Mutating a nanobody against a Pseudomonas phage tail assembly protein

The target is a phage tail assembly protein from Pseudomonas, or possibly one domain of it.

Target sequence: MPSWLSVTTDQAVVTLTCPSEINGVSVDKLPLRSPTVGDVRAANRDAAGDAEQRELVLFASLAGAPIADLEGLKLVDFNRLQAGYFRMDQDDGI

Starting nanobody, numbered sequentially along the chain: QVQLQESGGGLVQAGGSLRLSCAASGHTSSIKVMGWFRQAPGKEREFVGAILWSDGYSSYADSVKDRFTISRDNAKNTVYLEMNNLKPEDTAVYYCAALKHLAFGIRSPSDYDYWGQGTQVTVSS

Structure prediction before any mutation:
């Protein structure tokens, strides 16, 4: 587990490389809650077939923040969110 | 557009090892996850494992955990599947696949955007 990432059954908490404004507040950590099937389906509908938009809609919902705030993150910090999301996808049953 | 090419398949004895490669070409900067799947005769394509391109973290199906390892070479846009302690039930066509966005699960074949043509692995006793 990277030092900047904490993953539980309920969420992934990402430490940002640089503080960012989320919901009007400067934060140095950003929690993503664990997605539900409903979250994924809602993001899929809202994105209208655009996979990049779908990812942004989903991550914004999981962070409890507007899409514009996620678009304001440094790319390295967005990659950290992706790493947290990837680890929360823990269904490795066959 | 992304093109994926598997190589390294073949015939190997039970207990043996084999390394598969998947070379990516084209618009490779869009790739976020590389996955390995396999399809045995008469069965559906099943998840083997996946690797996150940005940090190299990998996840595996329970059936291959501790025997298979996925690694990457970002300079060559290539991922590898190292298969150890092979068993006859590992016999299948092995596919690599690429996923551009993480809004879907990594284990479902229908969610992946690009696919290779597959390489045959046959494990004899």
């Amino acid at each position: 587990m990277p030092s900047w990432l904490s993953v539980t059954t309920d969420q992934a908490v990402v430490t940002l490389t640089c503080p960012s404004e989320i919901n009007g507040v400067s934060v140095d950590k950003l929690p993503l809650r664990s997605p539900t099937v409903g979250d994924v389906r809602a993001a899929n509908r809202d994105a209208a077939g655009d996979a990049e938009q779908r990812e942004l809609v989903l991550f914004a919902s999981l962070a409890g923040a507007p899409i514009a705030d996620l678009e304001g993150l440094k790319l390295v910090d967005f990659n950290r969110l992706q790493a947290g999301y990837f680890r929360m996808d823990q269904d490795d049953g066959i | 557009q992304v093109q994926l090419q598997e190589s390294g398949g073949g015939l190997v004895q039970a207990g043996g090892s084999l390394r598969l490669s998947c070379a990516a070409s084209g618009h490779t900067s869009s790739i976020k996850v590389m996955g390995w799947f396999r399809q045995a005769p008469g069965k559906e394509r099943e998840f083997v494992g996946a690797i996150l391109w940005s940090d190299g973290y990998s996840s595996y199906a329970d059936s291959v955990k501790d025997r298979f390892t996925i690694s990457r070479d970002n300079a060559k846009n290539t991922v590898y599947l190292e298969m150890n302690n092979l068993k006859p039930e590992d016999t299948a066509v092995y596919y690599c696949a690429a996923l551009k966005h993480l809004a879907f699960g990594i284990r479902s074949p229908s969610d992946y955007d690009y696919w290779g043509q597959g390489t045959q692995v046959t494990v004899s006793s």

All structures and binding effects here are computed predictions, not experimental measurements.

What happens when the nanobody takes Y57L and A103N together? Its Y57, in CDR2, rests against target F86 and R87, while A103, in CDR3, touches target R54.

Result: The pair is predicted to be deleterious, so the starting design remains the parent sequence. The mutant cannot be placed reliably on the target, leaving no contacts to show which mutation is responsible.

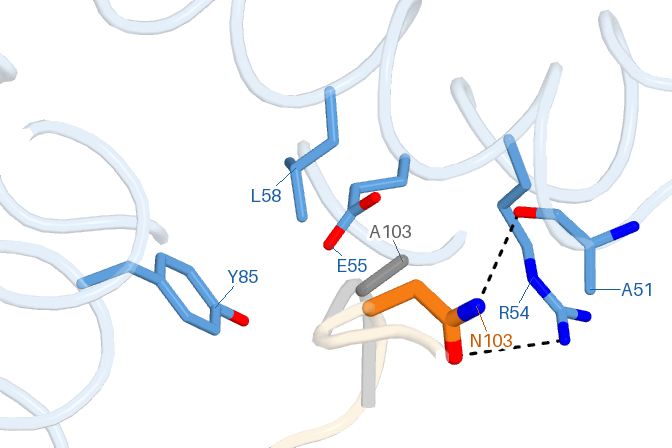
A103N, with the old side chain in gray, the new one in orange, and target residues including R54, E55 and Y85 in blue. Here and below, any dashes link polar atoms that lie close in one sampled model; the text follows the consensus of the predictions, so the two can differ.

How does the nanobody fare with I106T and D111E, both in CDR3? I106 contacts target F86 and D89, with a backbone hydrogen bond to the latter. D111 has no stable partner on the target.

Result: This mutant is predicted to be beneficial and becomes the parent sequence. T106 keeps the F86 contact and the backbone bond, adding hydrogen bonds to target D89 and Q90. The longer E111 forms a salt bridge with target R54, and nanobody S59 and R107 engage target D92. Better polar pairing probably helps, though neither mutation can be credited alone.

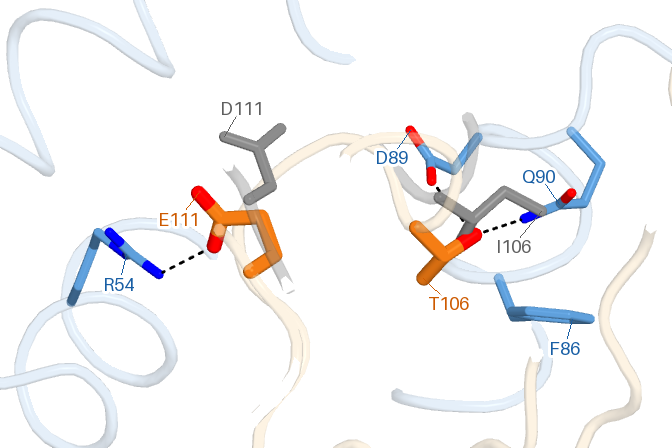
I106T and D111E with target R54, F86, D89 and Q90.

What about L102H and F104D in the same loop? L102 sits among target F59, Q82, Y85 and F86, its backbone bonded to target E55. F104 touches target V40.

Result: The predicted effect is strongly deleterious. D104 still meets V40, but H102 loses the backbone bond and contacts only target E55 and Y85. A polar histidine may suit this largely aromatic patch poorly, although the new charge at 104 could also contribute.

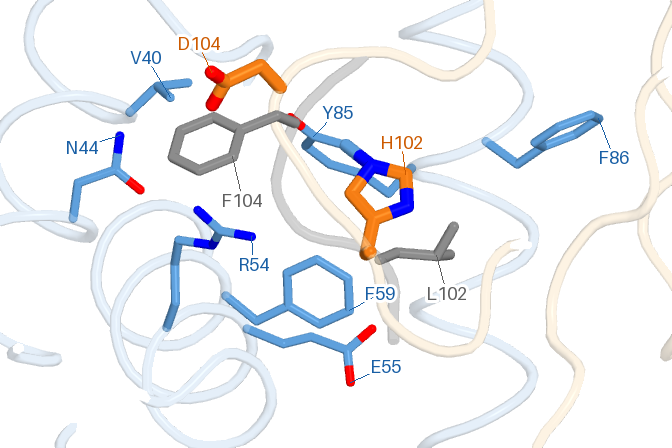
L102H and F104D with target residues including V40, E55, F59, Y85 and F86.

What do D55N and F104G do? Nanobody D55, in CDR2, forms a salt bridge with target R87, and F104 lies against target V40.

Result: Together they are predicted to be strongly deleterious, and no dependable bound structure emerges. Losing the charge that pairs with R87 is one plausible cause, and losing the aromatic ring is another.

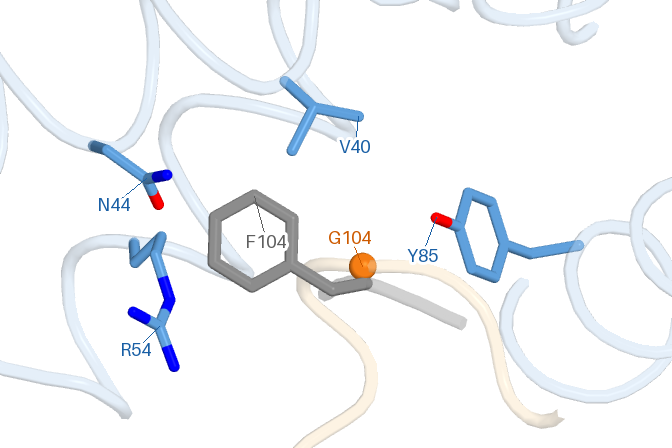
F104G with target V40, N44, R54 and Y85.

How does the interface respond to Y57R and G105D? Y57 contacts target F86 and R87 and, in this parent sequence, hydrogen-bonds to target D92. G105, in CDR3, only grazes target D89.

Result: The mutant is predicted to be strongly deleterious. Its placement is uncertain, but repulsion is a reasonable guess, since it would put an arginine near target R87 and an aspartate near target D89.

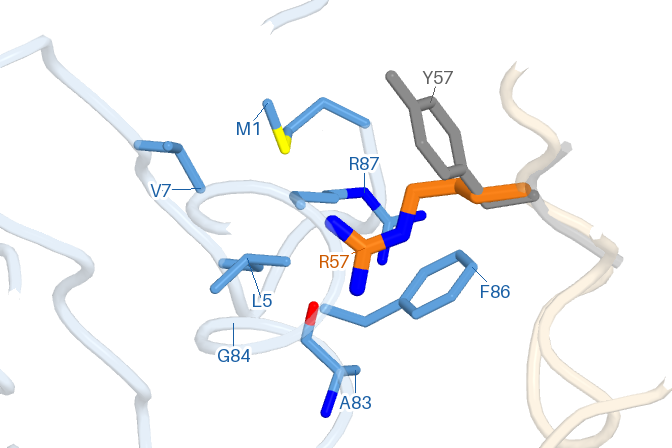
Y57R laid onto the pose of the parent sequence, with target residues including A83, F86 and R87.

What does F104G do by itself? It removes the ring that touches target V40.

Result: The mutation is predicted to be neutral, and the parent sequence stays as it is. The G104 backbone hydrogen-bonds to target Y85, while nanobody H101 and A103 gain contacts with target E55, perhaps offsetting the lost ring. This points to D55N as the damaging half of the earlier pair.

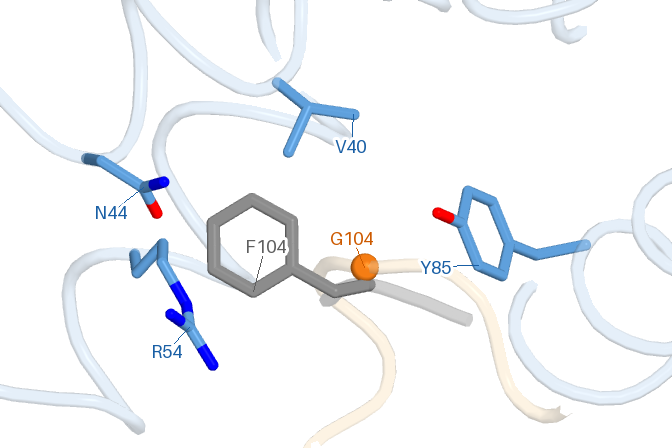
F104G alone, with target V40, N44, R54 and Y85.

What if CDR2 carries L52F? The leucine lies against A83 and F86 on a target helix.

Result: L52F is predicted to be beneficial and joins the parent sequence. The phenylalanine keeps both contacts and reaches target Q82. New hydrogen bonds link nanobody K32 to target Q82, S54 to target N79, and H101 to target E55. The larger ring likely covers the helix more fully and helps position its neighbors.

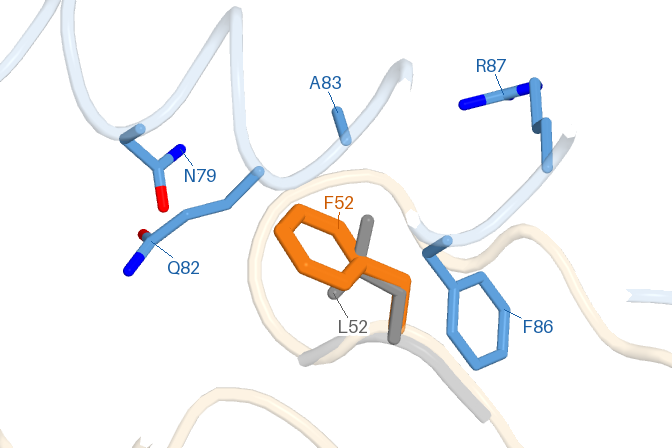
L52F with target N79, Q82, A83, F86 and R87.

How do D55E and F104G combine? D55 pairs with target R87, and F104 now contacts target V40, N44 and R54.

Result: The combination is predicted to be beneficial, and both mutations are carried forward. Nanobody E55 preserves the salt bridge and also touches target P2. A backbone hydrogen bond to target Y85 shifts from nanobody A103 to G104. Because F104G is neutral in an earlier parent sequence, the longer acid may be the main contributor, but D55E is not tested alone.

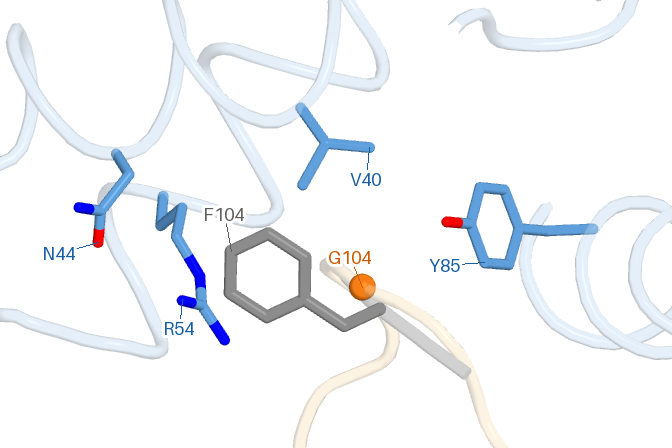
F104G beside target V40, N44, R54 and Y85.

What follows from E55Q and S59G in CDR2? Nanobody E55 meets target P2 and R87, while S59 hydrogen-bonds to target Q90 and D92.

Result: A strongly deleterious effect is predicted. Q55 touches target W4 but makes no salt bridge, and G59 only brushes Q90. Nanobody K32 and G104 also lose hydrogen bonds. Each mutation removes a polar anchor, so either could account for the decline.

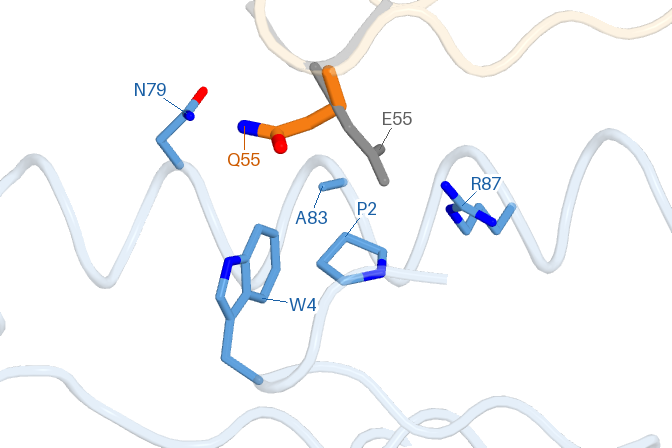
E55Q with target P2, W4, N79, A83 and R87.

What is the effect of F52Y with K100R? F52 spans target N79, Q82, A83 and F86. K100, in CDR3, makes only glancing contact with Q82.

Result: These conservative mutations are predicted to be strongly deleterious. Y52 hydrogen-bonds to the target backbone at N79 and A83, and R100 has no lasting contact. Meanwhile, nanobody S54 and G104 lose their bonds to the target. The added hydroxyl may shift the fit at the expense of existing bonds, though R100 could share the blame.

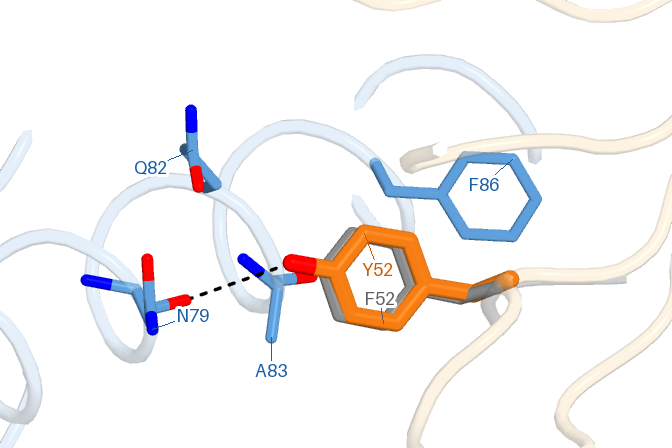
F52Y with target N79, Q82, A83 and F86.

Where do K32H and H101S lead? K32, in CDR1, hydrogen-bonds to target N79 and Q82. H101, in CDR3, lies along target A51, E52 and E55, bonding to the last of these.

Result: The pair is predicted to be strongly deleterious. H32 retains only Q82, and S101 retains only A51, where it bonds to the backbone. Both replacements are shorter and probably cannot span as much of the target.

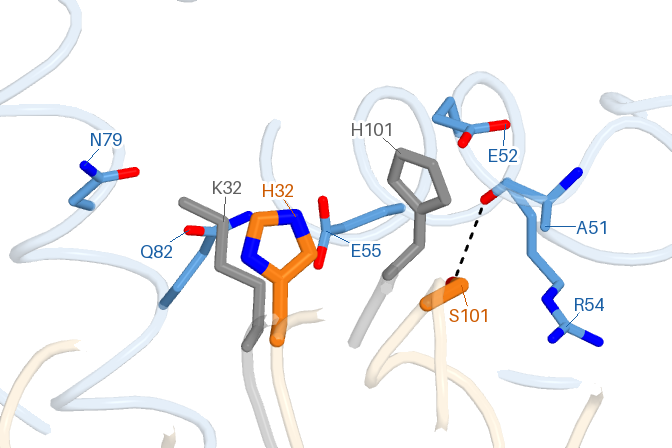
H101S and K32H with target residues including A51, E52, E55, N79 and Q82.

How about S54G and R107K? S54, in CDR2, hydrogen-bonds to target N79, and R107, in CDR3, does the same with target Q90.

Result: This mutant is predicted to be deleterious. G54 has no consistent partner, K107 just skims target D89 and Q90, and nanobody G104 loses its bond to target Y85. The missing hydrogen bonds are the likely cost. Lysine keeps arginine's charge here without reproducing its contact.

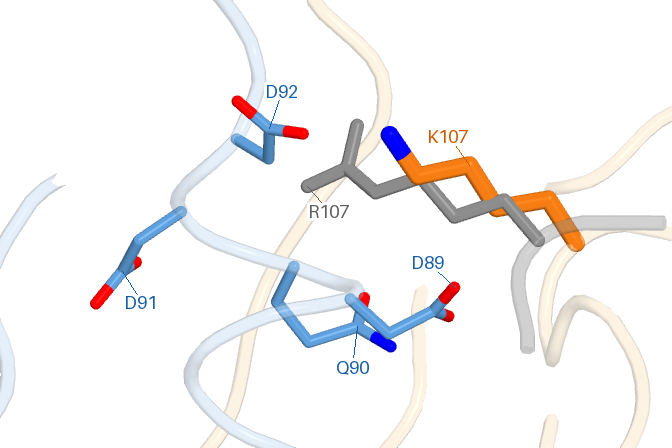
R107K with target D89, Q90, D91 and D92.

What changes with Y57N and L102F? Y57 contacts target F86 and R87 and bonds to D92. L102 nestles against target Q82, Y85 and F86, with its backbone bonded to target E55.

Result: The outcome is predicted to be strongly deleterious. N57 still touches F86 and R87 but loses the D92 bond, and nanobody S54 and S59 each lose a hydrogen bond too. F102 keeps leucine's contacts and also presses against target E55 and F59. The cause may be the loss of tyrosine's reach, crowding at 102, or both.

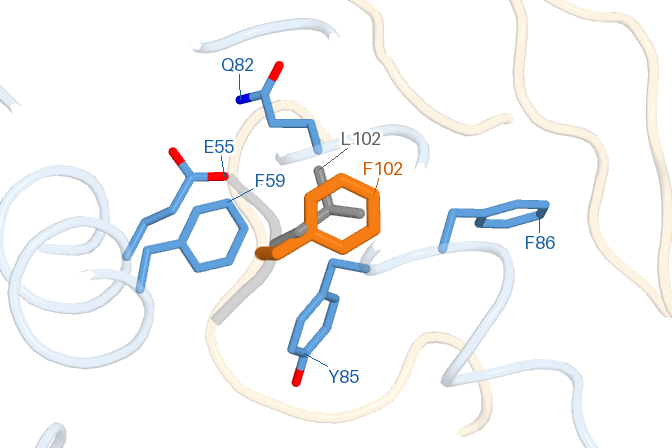
L102F with target E55, F59, Q82, Y85 and F86.

What happens with E55M and E111D? Nanobody E55 touches target P2 and forms a salt bridge with R87, while E111 forms another with target R54.

Result: The mutant is predicted to be strongly deleterious, and its binding position is unresolved. Both bridges may be gone, since methionine has no charge and D111 makes no stable contact in the starting design.

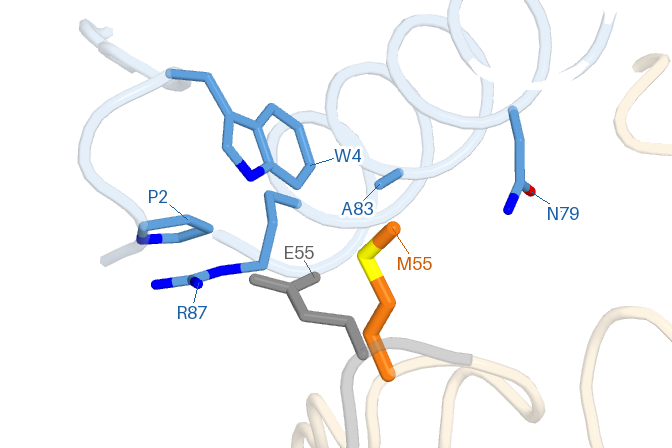
E55M with target P2, W4, N79, A83 and R87.

How does A50V affect the fit? This CDR2 alanine sits directly against target F86.

Result: A50V is predicted to be deleterious. Valine still meets F86, but the bonds from nanobody S54 to target N79 and from G104 to target Y85 disappear. The branched side chain may take up enough extra room to nudge the surfaces out of alignment.

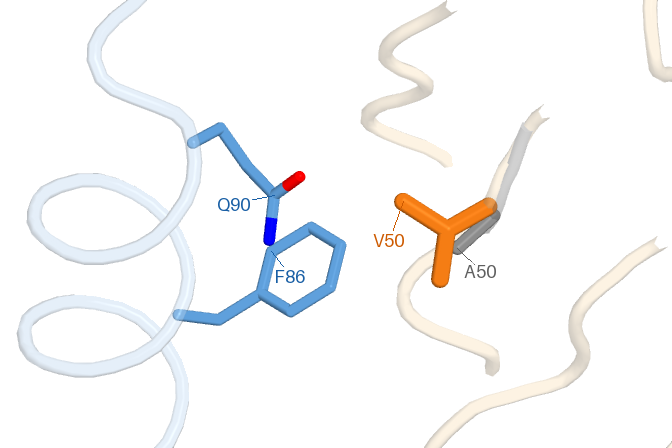
A50V with target F86 and Q90.

What comes of pairing F52L with R107I? F52 covers target N79, Q82, A83 and F86, and R107 hydrogen-bonds to target Q90.

Result: Together they are predicted to be strongly deleterious. L52 reaches only A83 and F86, I107 finds no stable partner, and nanobody K32, S54 and Y57 each lose a hydrogen bond. The modelled grip appears to loosen on both the target helix and the loop after it.

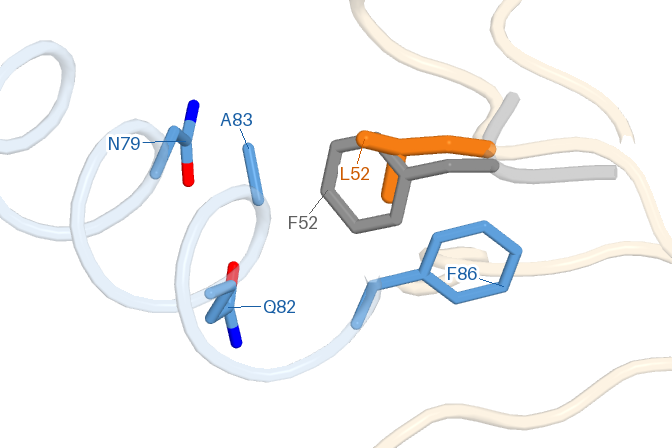
F52L with target N79, Q82, A83 and F86.

What does G105S do? This CDR3 glycine makes only faint contact with target D89.

Result: The mutation is predicted to be beneficial and enters the parent sequence. Serine's contact with D89 is just as faint, so its own interactions do not explain the gain. Nanobody L102 regains contact with target F59, which suggests an indirect effect on the shape of the loop.

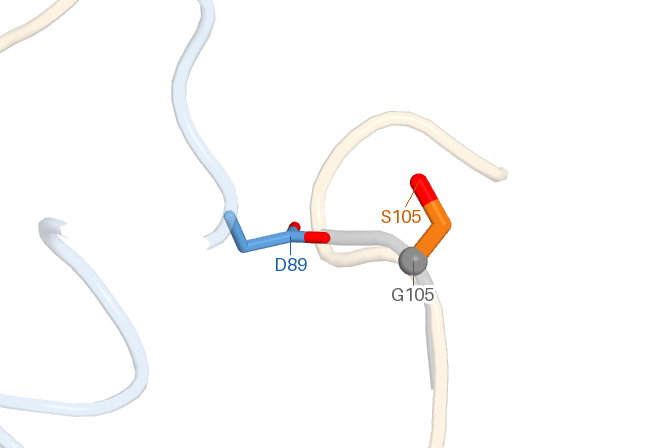
G105S with target D89.

How does F52L behave on its own? The phenylalanine lies across target N79, Q82, A83 and F86.

Result: The reversion is predicted to be deleterious, so F52 stays. Leucine gives up N79 and Q82, and nanobody E55 moves from target P2 to W4. This mirrors the earlier gain from L52F and supports the idea that the ring fits the helix better.

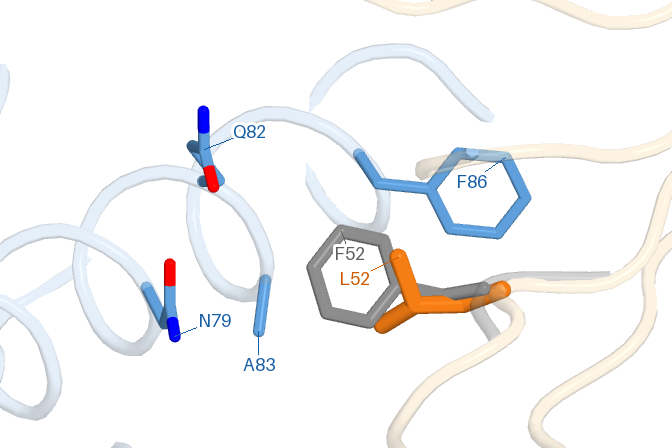
F52L alone, with target N79, Q82, A83 and F86.

The best design carries L52F, D55E, F104G, G105S, I106T and D111E. It is predicted to be a large improvement on the starting nanobody, and its interface is modelled with confidence.

Final sequence: QVQLQESGGGLVQAGGSLRLSCAASGHTSSIKVMGWFRQAPGKEREFVGAIFWSEGYSSYADSVKDRFTISRDNAKNTVYLEMNNLKPEDTAVYYCAALKHLAGSTRSPSEYDYWGQGTQVTVSS

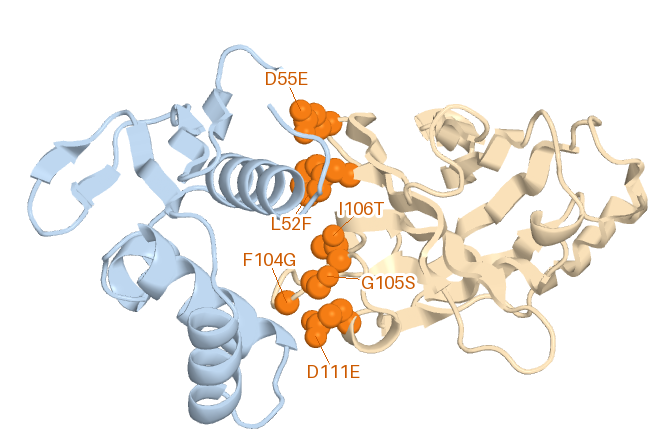
The final complex, with the target in pale blue, the nanobody in pale orange, and side chains that differ from the start as orange spheres.

Against this target, the predictions favor a closely fitted, mostly nonpolar cluster around target F86, built from nanobody V33, A50, F52, Y57, L102 and T106. Single mutations support a small alanine at 50 and phenylalanine over leucine at 52. Tyrosine at 57 and leucine at 102 also look worth keeping, although that evidence comes from double mutants. Nearby in CDR3, glycine is sufficient at 104, and serine is preferred to glycine at 105.

Around this cluster, the predictions favor glutamates at nanobody positions 55 and 111, paired with target R87 and R54. They also favor side chains that can make specific hydrogen bonds: K32 and S54 toward the target helix bearing N79 and Q82, H101 toward target E55, and Y57, S59, T106 and R107 toward the target's stretch from D89 to D92.

The changes most clearly disfavored in the nanobody are neutralizing the acid at 55, enlarging 50 and shrinking 52. Paired mutations also caution against tyrosine at 52, shortening the hydrogen-bonding side chains, and placing like charges next to target R87 or D89.